Editing a minibinder against a Haemophilus DUF3969 family protein

The target is a DUF3969 family protein from Haemophilus, or possibly one domain of it: MKYMDPKYCSFTLDTVENCCNLILNIVLYSVDRDIAEKIVLDNLDSSVDELKYTSIISVGHIVRIDKRISFDIINKLELLKNSGQFLGAISDVFDDINLFCDK

The starting design is an 88-residue minibinder: MAERIARAMRAIDEQPPDNEGLPILHSMLSMFLVLLDSYAARIASSPPGSEENRSAQEQYRISEEQAEMVIRQSEAAVAEAREEAARQ

Computed backbone of the complex, before any changes:
């Protein structure tokens, strides 16, 4: 069973969690909000699904904190939506955009 | 510290693209590069002795410690990938 393989356990589980936590900490606590958006934008392109998912969730956090979100991030979310990935999470983020972003 | 981060990222980039753990480590290293640059700029632009300056110095130190751990993980992961490639 590959899930029990020490290579996967020692490398994948701890590293993925640490990376996701790093993204969240930057998004929630960075004083420079442009860095938070850059980090999210870069990780929305990740080949690792957990990093993409966390980045989608982080757009929701940015919108609730900053009340705005860049056009580039909205475009990335539309592309992910069209690819069929993470449809529920993306829907929740667009709801957050509609509820919290200044118009 | 930036040179060590960049070296670790280059070593990852030299590996075959089919190792799934290396992209996660590369992403973390890239994020630390951005963070360290940001904190260094804040240190340089804030008055010495100010709370902003002290806070940026502390955040820089913490980020360096975390980056060091990820560099060591990346070096170990690259070494393992190289050994695996050599066995095939």
């Amino acid at each position: 069973m590959k899930y029990m393989d020490p290579k996967y356990c020692s490398f994948t589980l701890d590293t993925v969690e640490n990376c996701c936590n790093l993204i969240l900490n930057i998004v929630l606590y960075s004083v420079d909000r442009d860095i938070a958006e850059k980090i999210v934008l870069d990780n929305l392109d990740s080949s690792v699904d957990e990093l993409k998912y966390t980045s989608i969730i982080s757009v929701g956090h940015i919108v609730r904190i900053d009340k705005r979100i860049s056009f580039d991030i909205i475009n990335k979310l539309e592309l992910l939506k069209n690819s069929g990935q993470f449809l529920g999470a993306i829907s929740d983020v667009f709801d957050d955009i509609n509820l919290f972003c200044d118009k | 510290m930036a040179e060590r981060i960049a070296r670790a990222m280059r070593a990852i980039d030299e590996q075959p693209p089919d190792n799934e753990g290396l992209p996660i480590l590369h992403s973390m290293l890239s994020m630390f590069l951005v963070l360290l640059d940001s904190y260094a700029a804040r240190i340089a632009s804030s008055p010495p002795g100010s709370e902003e300056n002290r806070s940026a110095q502390e955040q820089y130190r913490i980020s360096e410690e975390q980056a060091e751990m990820v560099i060591r993980q990346s070096e170990a992961a690259v070494a393992e990938a190289r050994e695996e490639a050599a066995r095939q």

The site is mostly helical and largely nonpolar. At one end, I24 and L25 of the binder's second helix lie around target T15. In the middle, binder M28, M31 and F32 surround target L22, and farther along, binder V34, L35 and S38 cover the area of target I26, I35 and I39. The binder's third helix meets a target loop at F11.

All structures and outcomes here are computed predictions about the interface, not measurements. Each step is compared with the parent, meaning the best design so far.

Step 1. Would the S27D/R42D variant outcompete the parent for the target? Prediction: No, it would plausibly lose by a wide margin. In the parent, binder S27 grazes target C19, N43 and L51, and binder R42 grazes target V31 and D32. The variant cannot be placed reliably on the target. A partly buried carboxylate at 27 could be costly, and one at 42 could repel target D32, but neither edit is tested alone.

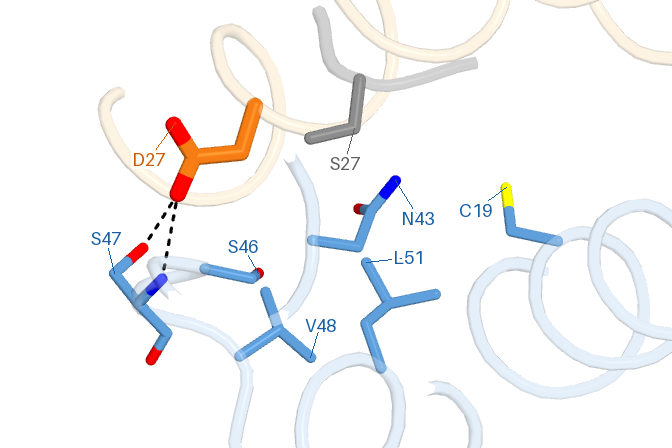
S27D near target C19, N43 and L51, with the old side chain in gray, the new one in orange and target residues in blue. These views use one predicted model apiece and draw its polar contacts as dashes; the text counts only contacts that most of the models share.

Step 2. Is the effect of M28L on affinity positive, negative, or null? Prediction: Strongly negative. Binder M28 rests against target N18, C19 and L22, whereas leucine meets target F11 and C19 in a shifted pose. Binder Q66, M69 and V70 gain contact with target F11, while binder L25 leaves target F11 and T15. Both side chains are nonpolar, so the problem is probably shape: branched leucine may not fit where flexible methionine does.

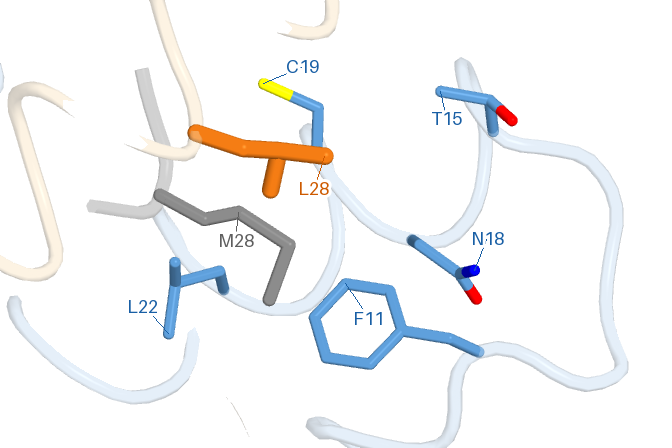
M28L among target F11, T15, N18, C19 and L22.

Step 3. Should we expect L22Y/R42F to boost binding? Prediction: No, expect a steep decline. Both positions lie on the rim, binder L22 just reaching target F11 and binder R42 just reaching target V31 and D32. With the aromatic rings in place, no dependable binding arrangement emerges. Added bulk or the lost positive charge could be responsible, but such faint contacts do not settle it.

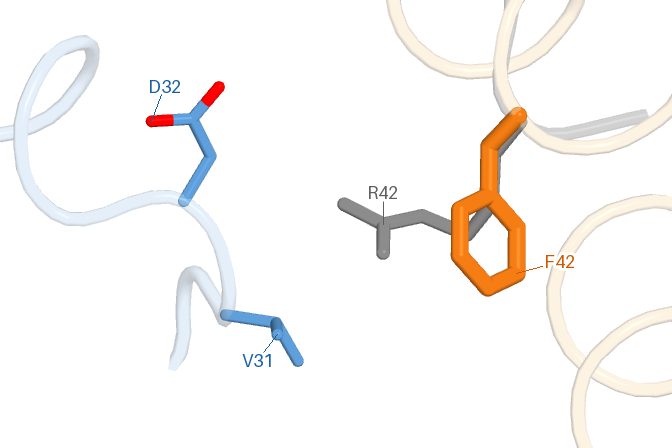
R42F beside target V31 and D32, with the variant laid onto the parent's pose.

Step 4. Would the F32Y variant outcompete the parent? Prediction: Yes, plausibly it would. Binder residue 32 leans on target L22 before and after the edit. Tyrosine keeps the ring and adds a hydroxyl, which may suit a partly exposed position, although no new contact explains the gain. F32Y is carried forward in the new parent.

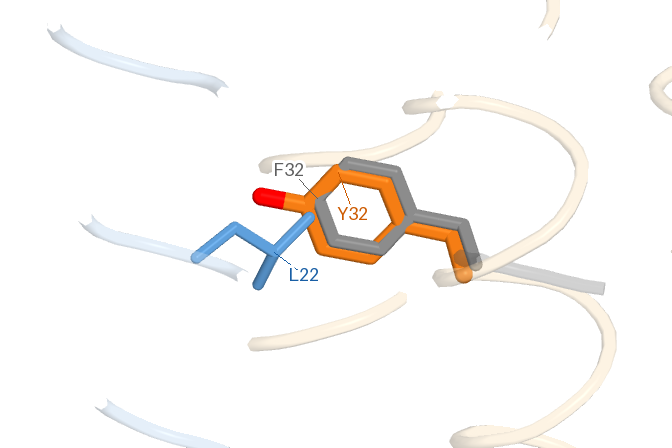
F32Y next to target L22.

Step 5. Is the effect of M31Q on affinity positive, negative, or null? Prediction: Negative, and by a lot. Binder M31 sits at the center of the interface against target L22, I23, I26 and I39, and the glutamine variant has no convincing pose. Glutamine is about as long as methionine, so polarity is the likely trouble: its amide would give up water for side chains that offer no hydrogen bonds.

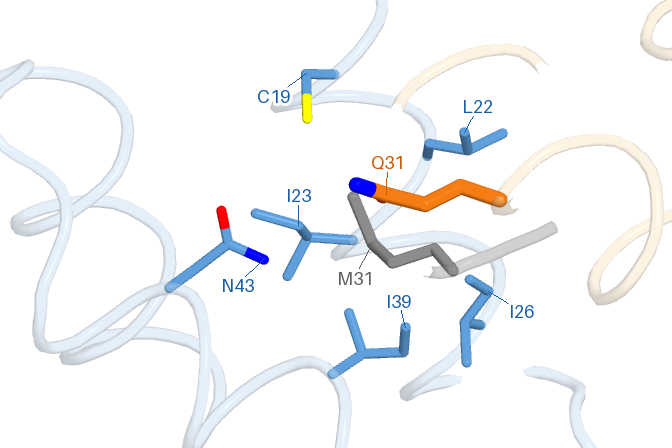
M31Q facing target L22, I23, I26 and I39.

Step 6. Should we expect L25R to boost binding? Prediction: No, expect a decline. Binder L25 touches the ring of target F11. Arginine instead forms a salt bridge with target D14, and the binder moves. An exposed charge pair competes with water, so it may not repay the lost nonpolar contact and the altered fit.

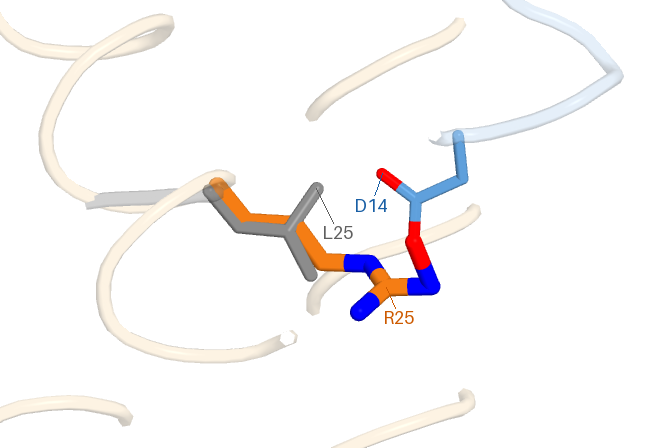
L25R and target D14, with the parent laid onto the new pose.

Step 7. Would M28K/L35Y beat the parent to the target? Prediction: No, it would plausibly fall far behind. In this parent, binder M28 contacts target N18 and C19, and binder L35 contacts target I26. The variant's position is too uncertain to read contacts from. Lysine brings a charge to a mostly nonpolar surface and tyrosine needs more room than leucine, so either might be to blame.

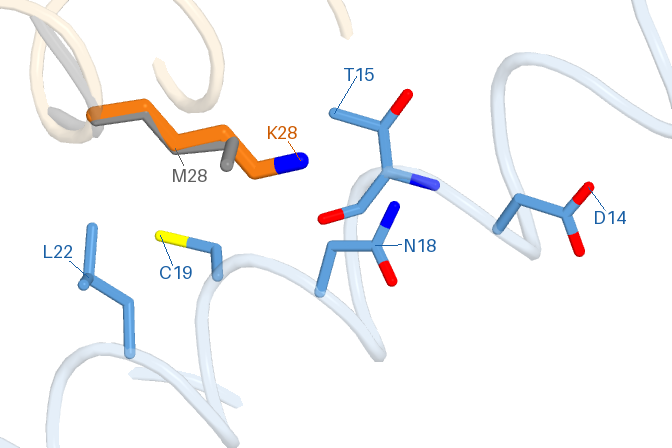
M28K near target N18, C19 and L22, with the variant laid onto the parent's pose.

Step 8. With Y32 now in the binder, is the effect of M28L on affinity positive, negative, or null? Prediction: Strongly negative again. Leucine keeps methionine's contact with target C19 but loses target N18. As the pose changes, binder I24 parts from target C19 and binder M31 from target I26. A poor fit at one position seems to unsettle the helical turns on either side.

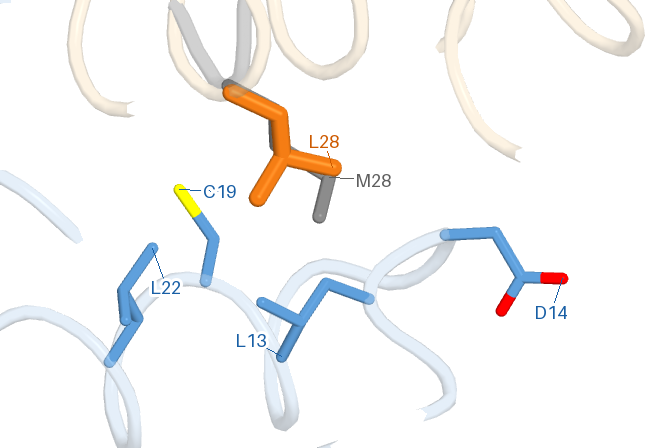
M28L near target C19 and L22, with the parent laid onto the new pose.

Step 9. Should we expect M31S/L35V to strengthen binding? Prediction: No, expect a large drop. Binder M31 and L35 share target I26, and the methionine also covers target L22, I23 and I39. Once both are shortened, the binder has no well-defined placement. The pair probably leaves this hydrophobic patch underfilled, though each edit's share is unknown.

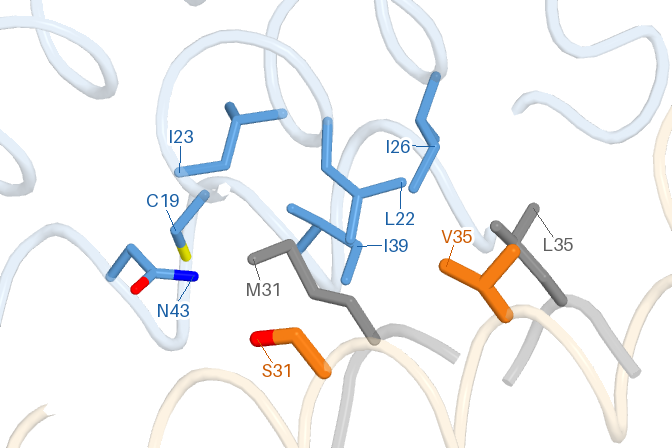
M31S and L35V opposite target L22, I23, I26 and I39.

Step 10. Would the M28Q/V34S variant outcompete the parent? Prediction: No, plausibly it would lose badly. The binder shifts, and glutamine at 28 retains target C19 but not N18. Binder V34 sits snugly against target I35 and I39, whereas serine only skims them and target K38. Both edits trade nonpolar surface for polar groups, which likely weakens the packing.

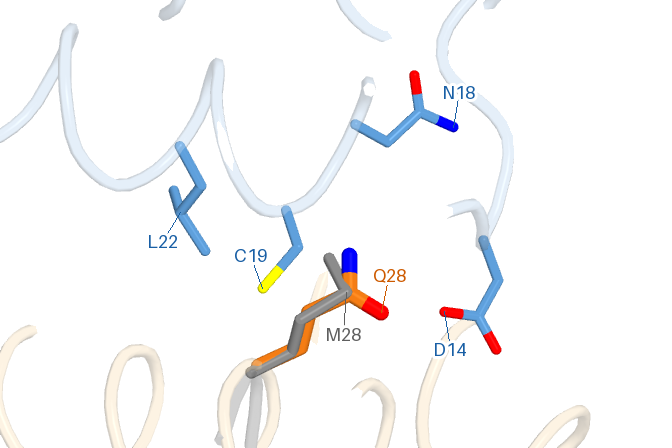
M28Q near target N18, C19 and L22, with the parent laid onto the new pose.

Step 11. Is the effect of M28Y on affinity positive, negative, or null? Prediction: Negative. Tyrosine keeps methionine's contacts with target N18 and C19 and also reaches target T15 and L22. That coverage may be why it costs less than leucine does. Still, touching more is not the same as fitting better, and a rigid ring may follow this surface less closely than methionine.

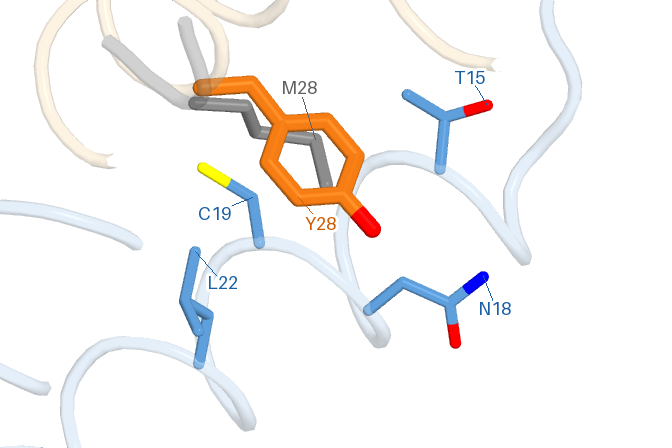
M28Y among target T15, N18, C19 and L22.

Step 12. Should we expect M31V/Q73F to boost binding? Prediction: No, expect a sharp decline. Binder M31 fills the patch around target I23 and I39, while binder Q73, on the third helix, only brushes target F11. No trustworthy pose results for the variant. Valine is nonpolar but short and less comfortable in a helix, which could explain the loss, although the new phenylalanine may contribute too.

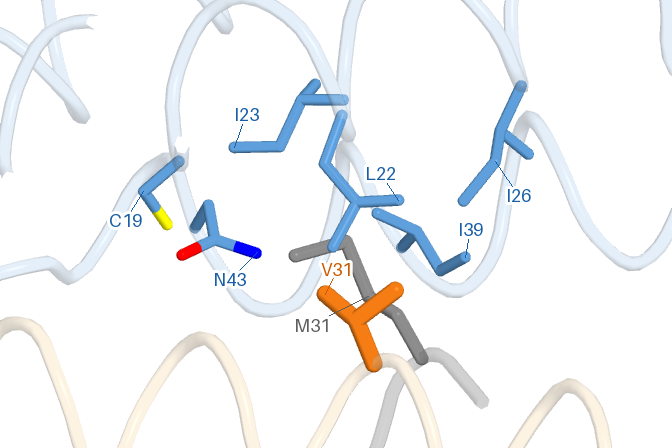
M31V facing target L22, I23, I26 and I39.

Step 13. Would the P23I variant outcompete the parent? Prediction: Yes, plausibly by a wide margin. Binder P23, early in the second helix, hardly reaches target S47, whereas isoleucine settles against V48 in the same target loop. The pose adjusts, binder S27 gains a hydrogen bond to target N43, and binder E20 meets target V48, though it also nears the like charge of target E50. The gain may come from the new packing, from replacing proline's constrained backbone, or both. P23I joins F32Y in the parent.

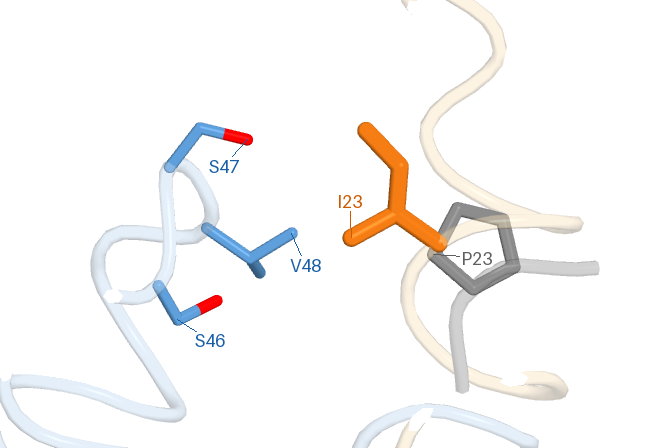
P23I beside target S46, S47 and V48.

Step 14. Is the effect of the binder edit I23V on affinity positive, negative, or null? Prediction: About null. Valine rests on target V48 just as isoleucine does, suggesting that a smaller branched, nonpolar side chain is enough here. The parent keeps isoleucine.

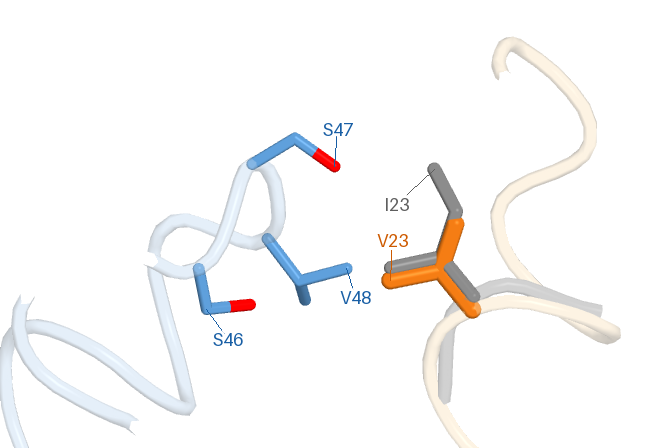
Binder I23V beside target S46, S47 and V48.

Step 15. Should we expect R42Y to boost binding? Prediction: No, a decline is likely. Binder R42 now lies against target V31, and tyrosine finds no lasting contact. Binder S38 also loses its hydrogen bond to target D32, while binder M28 and V34 lose target L22 and I39 respectively. Arginine's reach and its positive charge near target D32 may help hold this end of the helix in place.

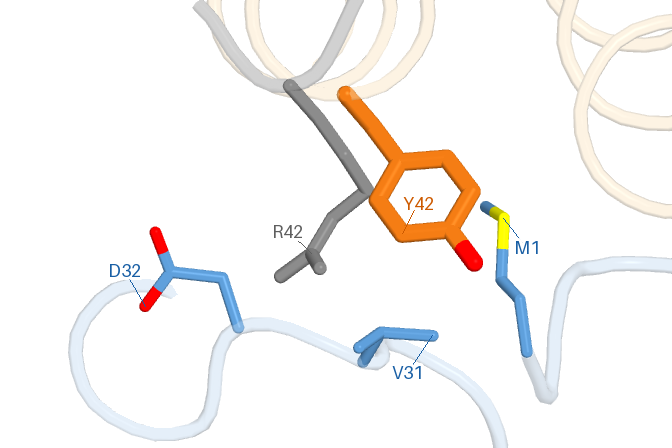
R42Y near target M1, V31 and D32.

Step 16. Would I24A/V34L outcompete the parent? Prediction: Yes, plausibly it would. Alanine at 24 keeps target T15, V16 and C19 but gives up V48. Leucine at 34 keeps target I35 but gives up K38 and I39. Binder E20 also no longer sits close to target E50. Less repulsion may help, as may the fact that alanine and leucine favor helices more than the residues they replace. Neither edit can be credited alone, and both are carried forward.

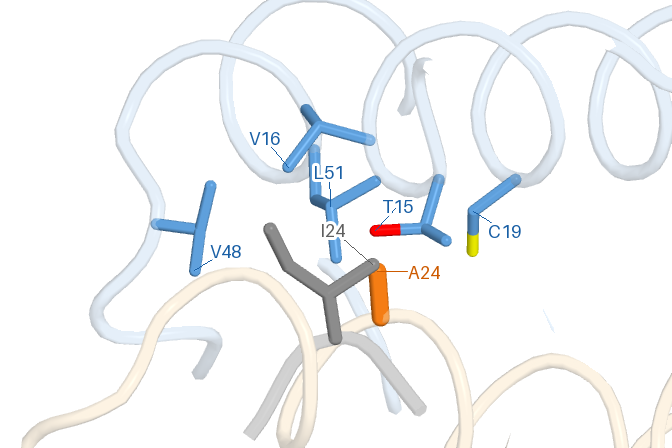
I24A among target T15, V16, C19 and V48.

Step 17. Is the effect of S55M on affinity positive, negative, or null? Prediction: Essentially null. Binder S55, on the third helix, lightly touches target M1, and methionine makes fuller contact with target M1 and Y3. Chain ends are often mobile, so packing against this one may earn little. The edit is not kept.

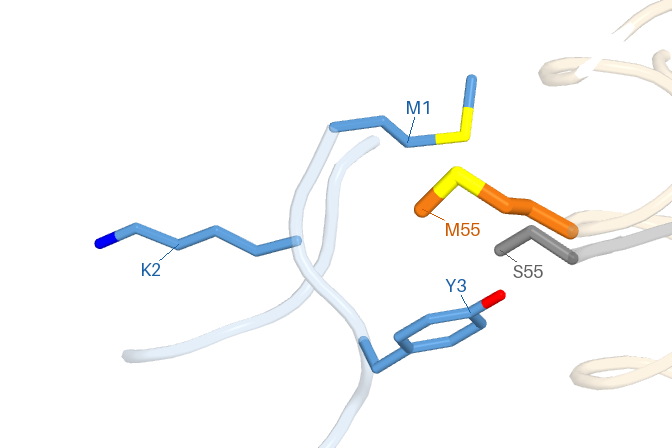
S55M beside target M1, K2 and Y3.

The best design overall is P23I/I24A/F32Y/V34L, predicted to bind far better than the start and with a confidently modelled interface: MAERIARAMRAIDEQPPDNEGLIALHSMLSMYLLLLDSYAARIASSPPGSEENRSAQEQYRISEEQAEMVIRQSEAAVAEAREEAARQ

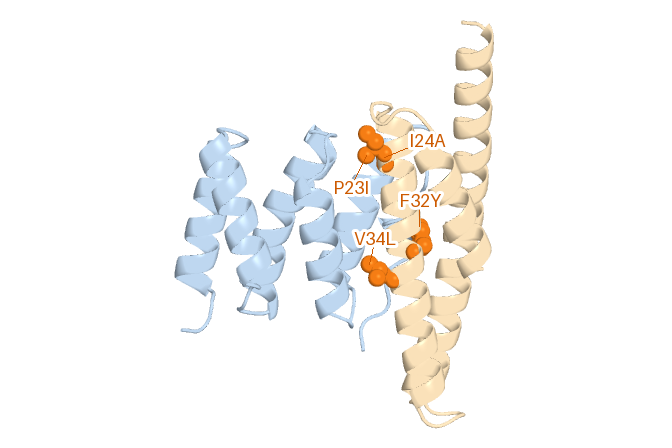
The final complex, with the target in pale blue, the binder in pale orange and side chains that differ from the start as orange spheres.

So what does this target want from a binder? The predictions favor a helix with long, flexible, nonpolar side chains at its center: binder M31 against target L22, I23, I26 and I39, and binder M28 against target F11, N18, C19 and L22. Binder Y32 and L35 flank them, and Q66, M69 and V70 of the third helix cover target F11.

Around that core, they favor isoleucine or valine at binder position 23 to meet target V48, leucine at 25, and alanine at 24 together with leucine at 34. Small polar residues have a place too, with binder S27 and S38 hydrogen bonding to target N43 and D32, and arginine is preferred to tyrosine at binder position 42.

The predictions argue against replacing either central methionine, especially with leucine at 28 or a polar residue at 31, and against paired acidic edits at 27 and 42. They also caution against judging an edit by its new contacts alone, since a salt bridge from 25, a broader ring at 28 and extra packing from 55 all fail to improve modelled binding.